# Nanobody mutations against a VapC family toxin

The target is a type II toxin-antitoxin system VapC family toxin from a Nitrososphaerota archaeon.

Target sequence: MTSFVFDTGALSLFYADDERLRPLIDKIHGGGARGLLSSVTLCEFYYKTCQSLGRDVATLWSRQLGERMQVVGADLDLSLSAGMEKCRNNRLSLADSYALALSKRVGGILLTTDSELAKSKEARVRHFEV

Starting nanobody, numbered sequentially along the chain: EVQLVESGGGLVQTGDSLRLSCAASGSAEDVLFTAWFRQAPGKQRELVARVDPEGNTKYADFAKVRFTISRDTAKQTVYLQMSSLRPEDTAVYYCAVVKVFAFYWGQGTQVTVSS

A model of the two together, with the target as the first chain:
Amino acid sequence: MTSFVFDTGALSLFYADDERLRPLIDKIHGGGARGLLSSVTLCEFYYKTCQSLGRDVATLWSRQLGERMQVVGADLDLSLSAGMEKCRNNRLSLADSYALALSKRVGGILLTTDSELAKSKEARVRHFEV
Amino acid sequence: EVQLVESGGGLVQTGDSLRLSCAASGSAEDVLFTAWFRQAPGKQRELVARVDPEGNTKYADFAKVRFTISRDTAKQTVYLQMSSLRPEDTAVYYCAVVKVFAFYWGQGTQVTVSS
Repeated sequence: MTSFVFDTGALSLFYADDERLRPLIDKIHGGGARGLLSSVTLCEFYYKTCQSLGRDVATLWSRQLGERMQVVGADLDLSLSAGMEKCRNNRLSLADSYALALSKRVGGILLTTDSELAKSKEARVRHFEV
Repeated sequence: EVQLVESGGGLVQTGDSLRLSCAASGSAEDVLFTAWFRQAPGKQRELVARVDPEGNTKYADFAKVRFTISRDTAKQTVYLQMSSLRPEDTAVYYCAVVKVFAFYWGQGTQVTVSS
């Protein structure tokens, strides 16, 4: 079963009704794949949505993500792995470091809008240009 | 899905009024609200005003006195009436429809307020 790990940009594309994500989301909802995000990514999604669209939308959409995807907590092992990713490439945001670490942990495909992550040789990455 | 077309922007003088229009097409199901946002050069996009399907409105502090959001449900159109315009109101104004599971933006309309 394929696992897809979302960064904040990929979540934004999903909520923008982007056609490229629709088949992936359908596969996750149909049980043919897993959708995952770290709790750090969820936090970033929340505050960016809250700042742009308001607290009510941020809360609604974040709860939807918790029901429809697997939110993975930043336990000790994930935090150290994310720290190593950041150490190796200081250009990564903290949230992206956790997303990359999670994708490696689960052997999944990292879904991203970040062109710097798309150049990474360290993980399987699917880049969506914006 | 929803398509949004803004109109009514332009160059005006301080103290002028301007009415922006946002025509929506597509499904109106699951709409939480329709809103106007603005983005000045070098700044982040910020909420100006929003209106929900029941007609309830919410305004940013800078807009409460001078701007009014309204809608014409028959035409699926939302308006932003701006009065007493100031140079700091210069920005690209974007219309957005926010739904339970998605949001949609227009392309924006430029408003420039000269002294």

All structures and effects described here come from computation, and none was measured in an experiment.

## The aromatic residues of CDR3 and CDR1

Round 1. The binder's Y104, in CDR3, rests against the target's loop residue D17 and hydrogen-bonds to it. What does Y104F do?

Prediction: Predicted affinity falls sharply, and the model can no longer place the binder reliably. Phenylalanine lacks the hydroxyl, so one possibility is that a wholly nonpolar ring is a poor neighbour for aspartate. The starting design remains the baseline.

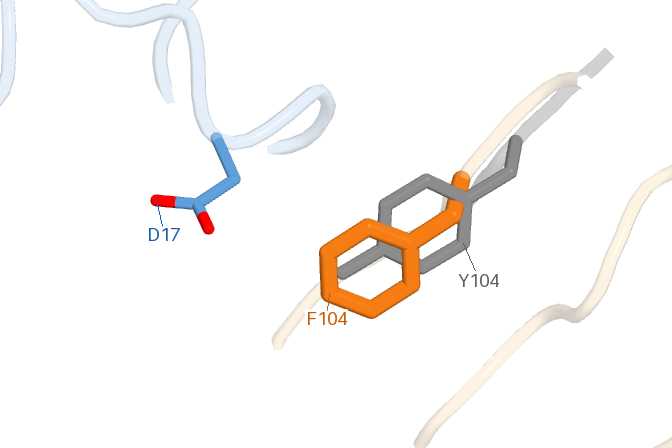
Y104F beside the target's D17, with the old side chain gray, the new one orange and target residues blue. Only one of the repeated predictions is pictured each time, with dashes for its possible hydrogen bonds; the text follows the consensus of the predictions, so the two can differ.

Round 2. In CDR1, the binder's F33 lies against V57 on a target helix. How does F33Y compare?

Prediction: Predicted binding is stronger. Tyrosine keeps the V57 contact and adds a hydrogen bond to the backbone of the target's L53. The likely benefit is a polar anchor gained without giving up the ring. F33Y joins the baseline.

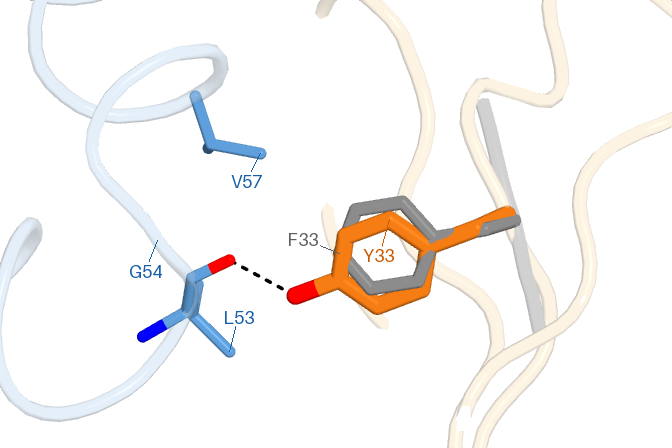
F33Y with the target's L53, G54 and V57.

Round 3. The binder's F101, in CDR3, leans on the target's helical residues Q64 and R68. What follows from F101R?

Prediction: Predicted affinity rises, and F101R is carried forward. The ring's packing is gone, and the new arginine sits near the target's R68, a charge of the same sign. These contacts do not explain the gain.

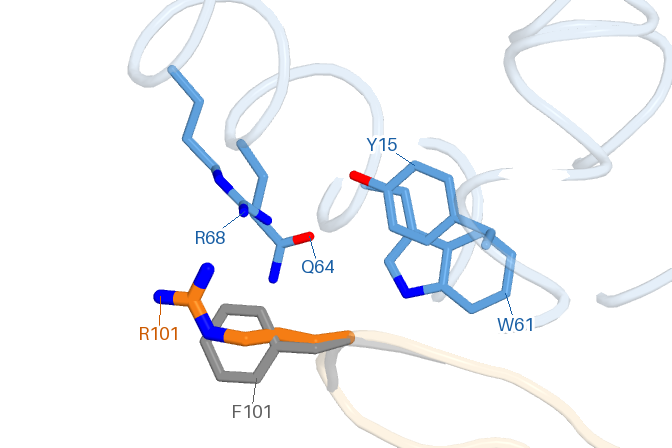
F101R with the target's Y15, W61, Q64 and R68.

Round 4. The binder's L32, in CDR1, touches the target's L60. Does L32I change anything?

Prediction: Predicted binding is about the same. Isoleucine meets the target's V57 instead, one turn along the helix, so one hydrophobic contact seems to substitute for another. The baseline keeps L32.

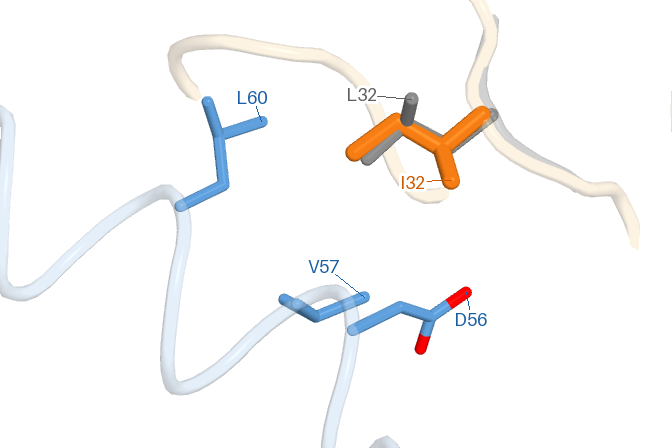
L32I with the target's D56, V57 and L60.

Round 5. In CDR3, the binder's F103 forms a backbone-to-backbone hydrogen bond with the target's Y15 and nestles against Y15, A16 and W61. What is the effect of F103I?

Prediction: The mutation strengthens predicted binding. The backbone bond and the W61 contact survive, while packing moves from Y15 and A16 to the target's L53. A smaller aliphatic side chain may fit this hydrophobic patch more comfortably than a ring. F103I enters the baseline.

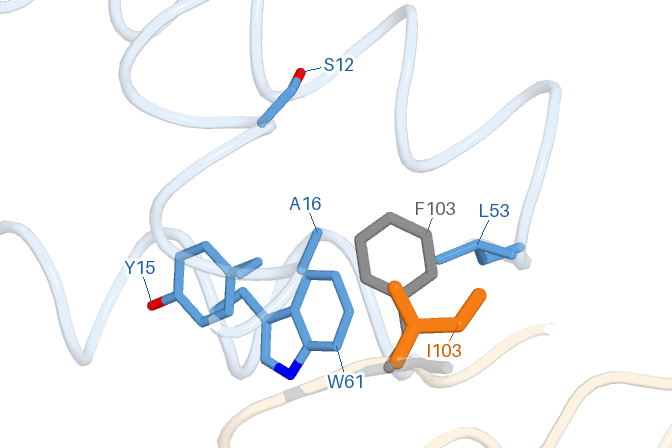
F103I with the target's S12, Y15, A16, L53 and W61.

## The contacts around the target's L53 and D17

Round 6. In the current baseline, the binder's Y33 engages the target through its hydrogen bond to the L53 backbone. How does Y33N fare?

Prediction: Predicted affinity falls steeply, with no dependable placement of the binder. Asparagine can form hydrogen bonds, but it is probably too short to reach the same partner. Y33 stays.

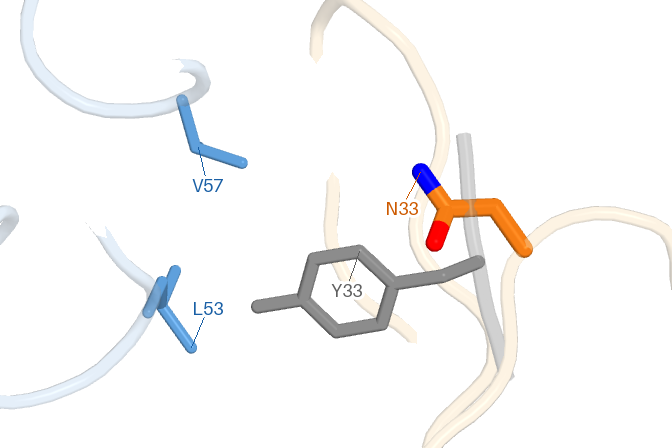
Y33N laid onto the earlier design's pose, with the target's L53 and V57.

Round 7. The binder's Y104 still touches and hydrogen-bonds to the target's D17. What happens with Y104K?

Prediction: Predicted affinity is essentially unchanged, although lysine makes no lasting contact with the target. The hydrogen bond is therefore not indispensable. A positive charge near D17 might compensate in a way phenylalanine could not, but no stable salt bridge appears. Y104 is retained.

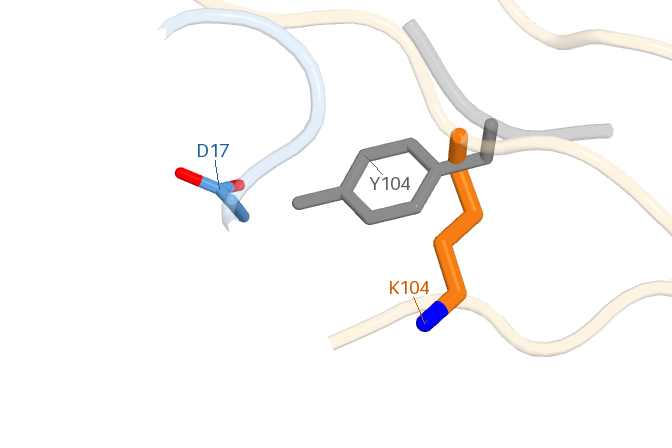
Y104K beside the target's D17.

Round 8. Y33T puts a small, branched, hydroxyl-bearing residue in place of the binder tyrosine that bonds to the target's L53 backbone. What is the result?

Prediction: Predicted binding is weaker. Threonine only grazes the target's L53 and V57, presumably for lack of reach. Elsewhere, the binder's L32 gains contact with the target's V57, its F37 meets the target's S52, and its R50 bonds to the S52 backbone. The binder's Y104 meanwhile loses its hold on D17, so the cost may not be purely local. The baseline stands.

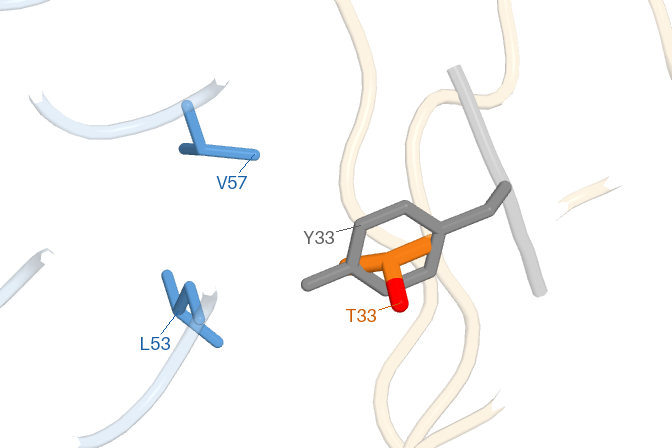
Y33T with the target's L53 and V57.

Round 9. The binder's I103 sits against the target's L53 and W61, with its backbone bonded to Y15. What does I103H do?

Prediction: There is a large fall in predicted affinity. Histidine keeps all these contacts and also touches the target's A16, so the contacts alone do not account for the loss. Burying a polar ring among hydrophobic side chains may cost more than the extra packing returns. I103 stays.

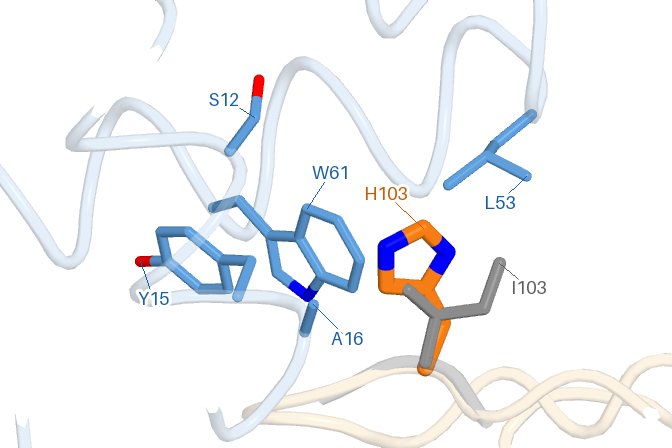
I103H with the target's S12, Y15, A16, L53 and W61.

Round 10. Y104W places a larger ring where the binder's tyrosine touches and bonds to the target's D17. Which way does predicted binding move?

Prediction: It becomes weaker. Tryptophan merely brushes D17 and forms no hydrogen bond. Together with phenylalanine and lysine, this suggests that a largely nonpolar ring with no bond to the aspartate suits the site less than a flexible cation does. Y104 is kept.

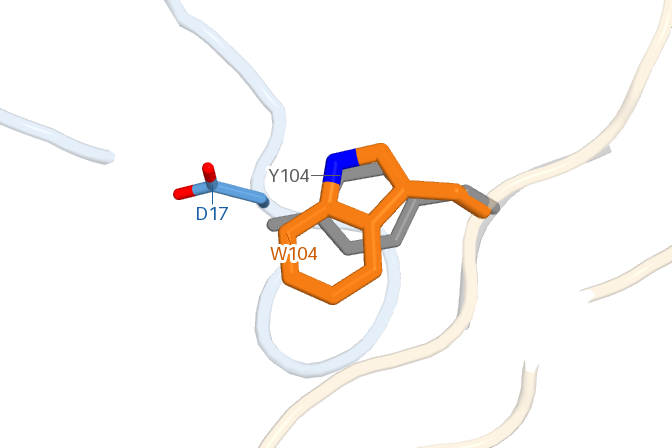
Y104W beside the target's D17.

Round 11. Y33W enlarges the binder residue that hydrogen-bonds to the target's L53 backbone. How does it compare with the baseline?

Prediction: Predicted affinity falls. Tryptophan lies against the target's L53 and V57 but does not make the backbone bond. As with the original phenylalanine, ring packing alone appears to be worth less than a well-placed hydroxyl. The mutation is dropped.

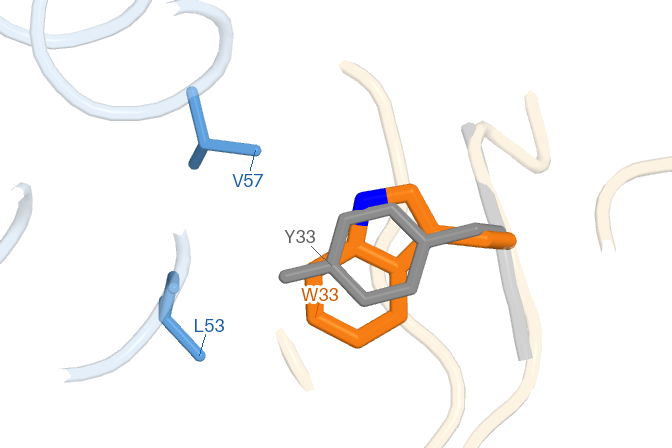
Y33W with the target's L53 and V57.

## CDR3 along the target's W61, and the neighbouring CDRs

Round 12. The binder's K99, in CDR3, contacts the target through a backbone hydrogen bond to W61. What comes of K99Q?

Prediction: Predicted binding is much weaker, and the binder's position becomes uncertain. Glutamine has the same backbone, so the known contact offers no explanation. Lysine's charge or length may support the shape of the loop. K99 stays.

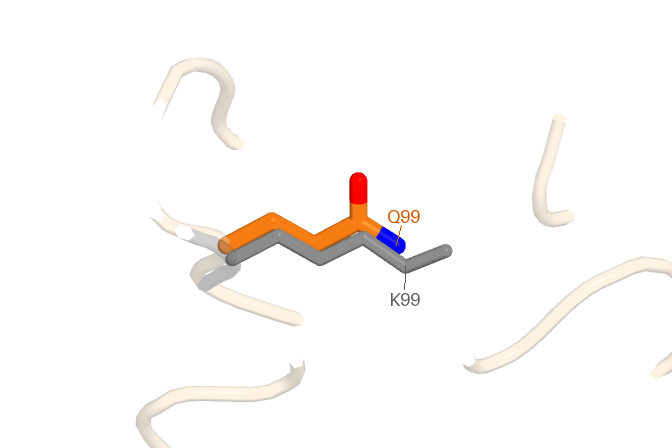
K99Q laid onto the earlier design's pose, with no target residue close enough to be drawn.

Round 13. Y33G removes the binder side chain that reaches the target's L53 backbone. What is the effect?

Prediction: Predicted affinity drops greatly, and no trustworthy arrangement of the complex emerges. Glycine supplies neither ring nor hydroxyl, and it may also make CDR1 more flexible. The baseline keeps Y33.

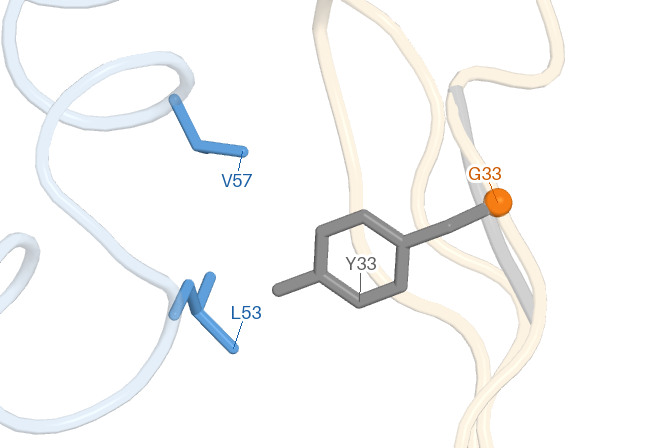
Y33G laid onto the earlier design's pose, with the target's L53 and V57.

Round 14. The binder's I103 touches the target's L53 and W61 and shares a backbone bond with Y15. What happens when I103A trims it to a methyl group?

Prediction: Predicted binding holds roughly level. Alanine keeps the Y15 bond and the W61 contact. The binder's V98 shifts from the target's W61 to L53, and the binder's W105 also meets L53, so neighbours seem to cover what isoleucine vacates. Aliphatic character may matter more here than bulk. I103 remains in the baseline.

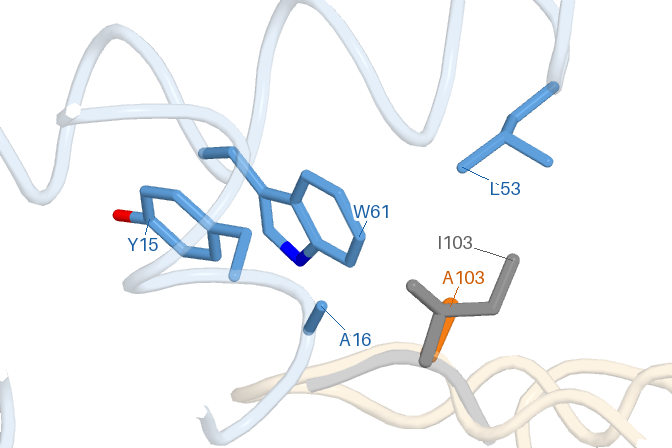
I103A with the target's Y15, A16, L53 and W61.

Round 15. In CDR3, the binder's A102 makes only glancing contact with the target's Y15, D17 and W61. How does A102H fare?

Prediction: Predicted binding is far weaker, and the model cannot settle on how the binder sits. Light contact need not mean spare room: histidine probably crowds the target just beside the backbone bond made by binder residue 103. A102 is retained.

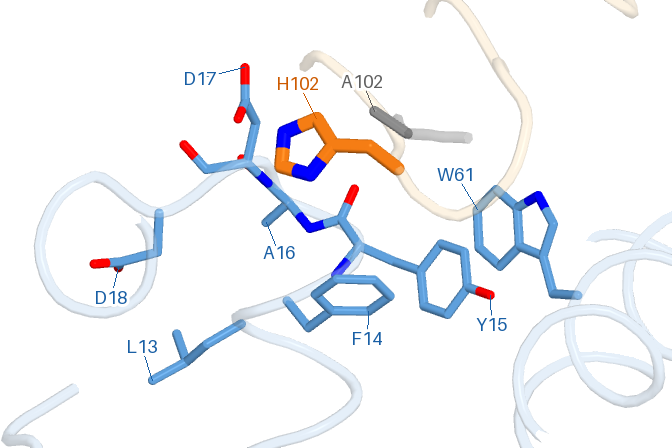
A102H laid onto the earlier design's pose, with the target's L13, F14, Y15, A16, D17, D18 and W61.

Round 16. K99M puts an uncharged chain of similar length at the binder position whose backbone bonds to the target's W61. What follows?

Prediction: Predicted affinity falls, though less than with glutamine. The W61 bond persists, and the binder's R50 gains a hydrogen bond to the target's L53 backbone, so the contacts leave the loss unexplained. Methionine may mimic lysine's shape while lacking a useful charge. The baseline is unchanged.

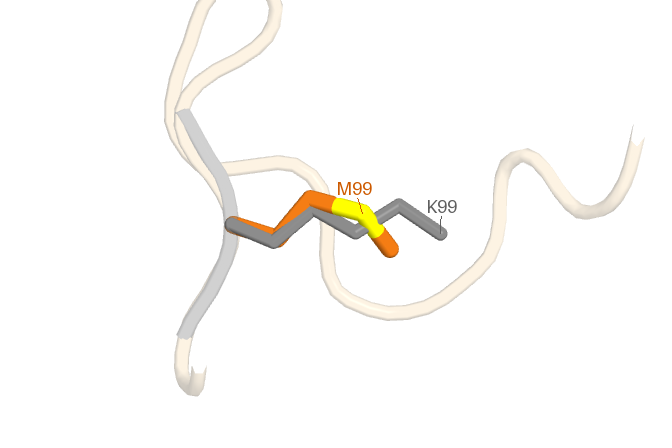
K99M, with no target residue close enough to be drawn.

Round 17. The binder's R50, in CDR2, forms a salt bridge with the target's helical residue D56. What does R50K do?

Prediction: Little changes in predicted affinity. Lysine loses the salt bridge and only skims the target's L53. The bridge may contribute little, or the retained positive charge may be enough. R50 stays.

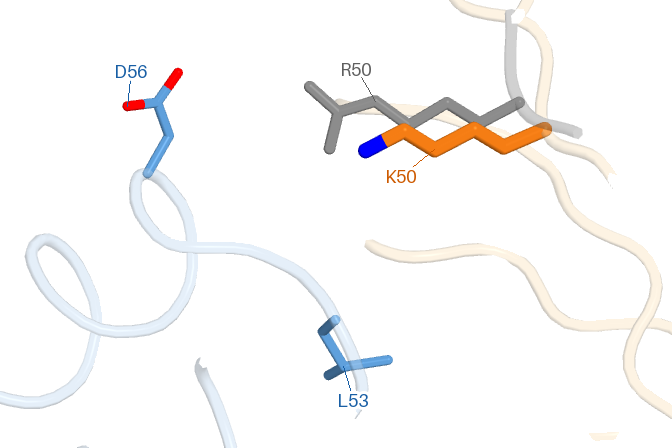
R50K with the target's L53 and D56.

Round 18. K99I introduces a branched hydrophobic residue where the binder's backbone bonds to the target's W61. What is the outcome?

Prediction: Predicted binding is much weaker. The binder shifts on the target, isoleucine holds no consistent contact, and the binder's R101 moves away from the target's R68. Every replacement tried at 99 removes the charge, and branching next to the backbone may further disturb the loop. K99 is kept.

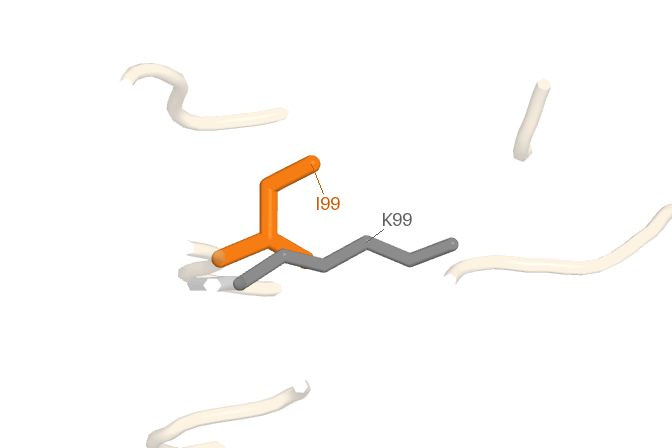
K99I with the old binder laid onto the new pose, and no target residue close enough to be drawn.

## The whole interface

The best design is the baseline reached in round 5, carrying F33Y, F101R and F103I. Its predicted binding is far stronger than that of the starting nanobody, and its interface is modelled with confidence.

Final sequence: EVQLVESGGGLVQTGDSLRLSCAASGSAEDVLYTAWFRQAPGKQRELVARVDPEGNTKYADFAKVRFTISRDTAKQTVYLQMSSLRPEDTAVYYCAVVKVRAIYWGQGTQVTVSS

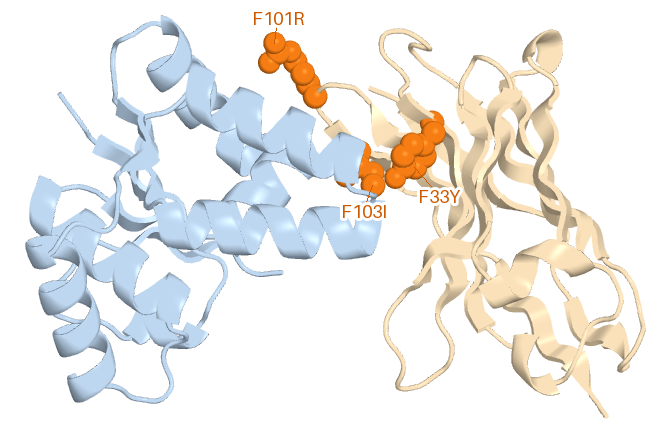
The whole final complex, with the target pale blue, the binder pale orange and the side chains that differ from the start as orange spheres.

The predictions favor a CDR3 held by backbone hydrogen bonds, from binder K99 to target W61, binder V100 to target W61 and Q64, and binder I103 to target Y15. Around these, the binder's F37, V98, V100 and I103 cover the target's hydrophobic L53, V57, L60 and W61. F37, V98 and V100 were never varied, so their preferences are unknown.

At binder position 33, the predictions favor tyrosine, whose hydroxyl can reach the target's L53 backbone, over other rings and short residues. Position 103 does best with an aliphatic side chain, isoleucine or alanine. Position 99 prefers lysine and 101 prefers arginine to phenylalanine, though the contacts explain neither. Position 104 takes tyrosine or lysine near the target's D17. Position 32 accepts leucine or isoleucine, and 50 accepts arginine or lysine.

The changes to avoid, by these predictions, are shortening Y33, replacing K99 with an uncharged residue, putting histidine at 102 or 103, and placing phenylalanine or tryptophan at 104.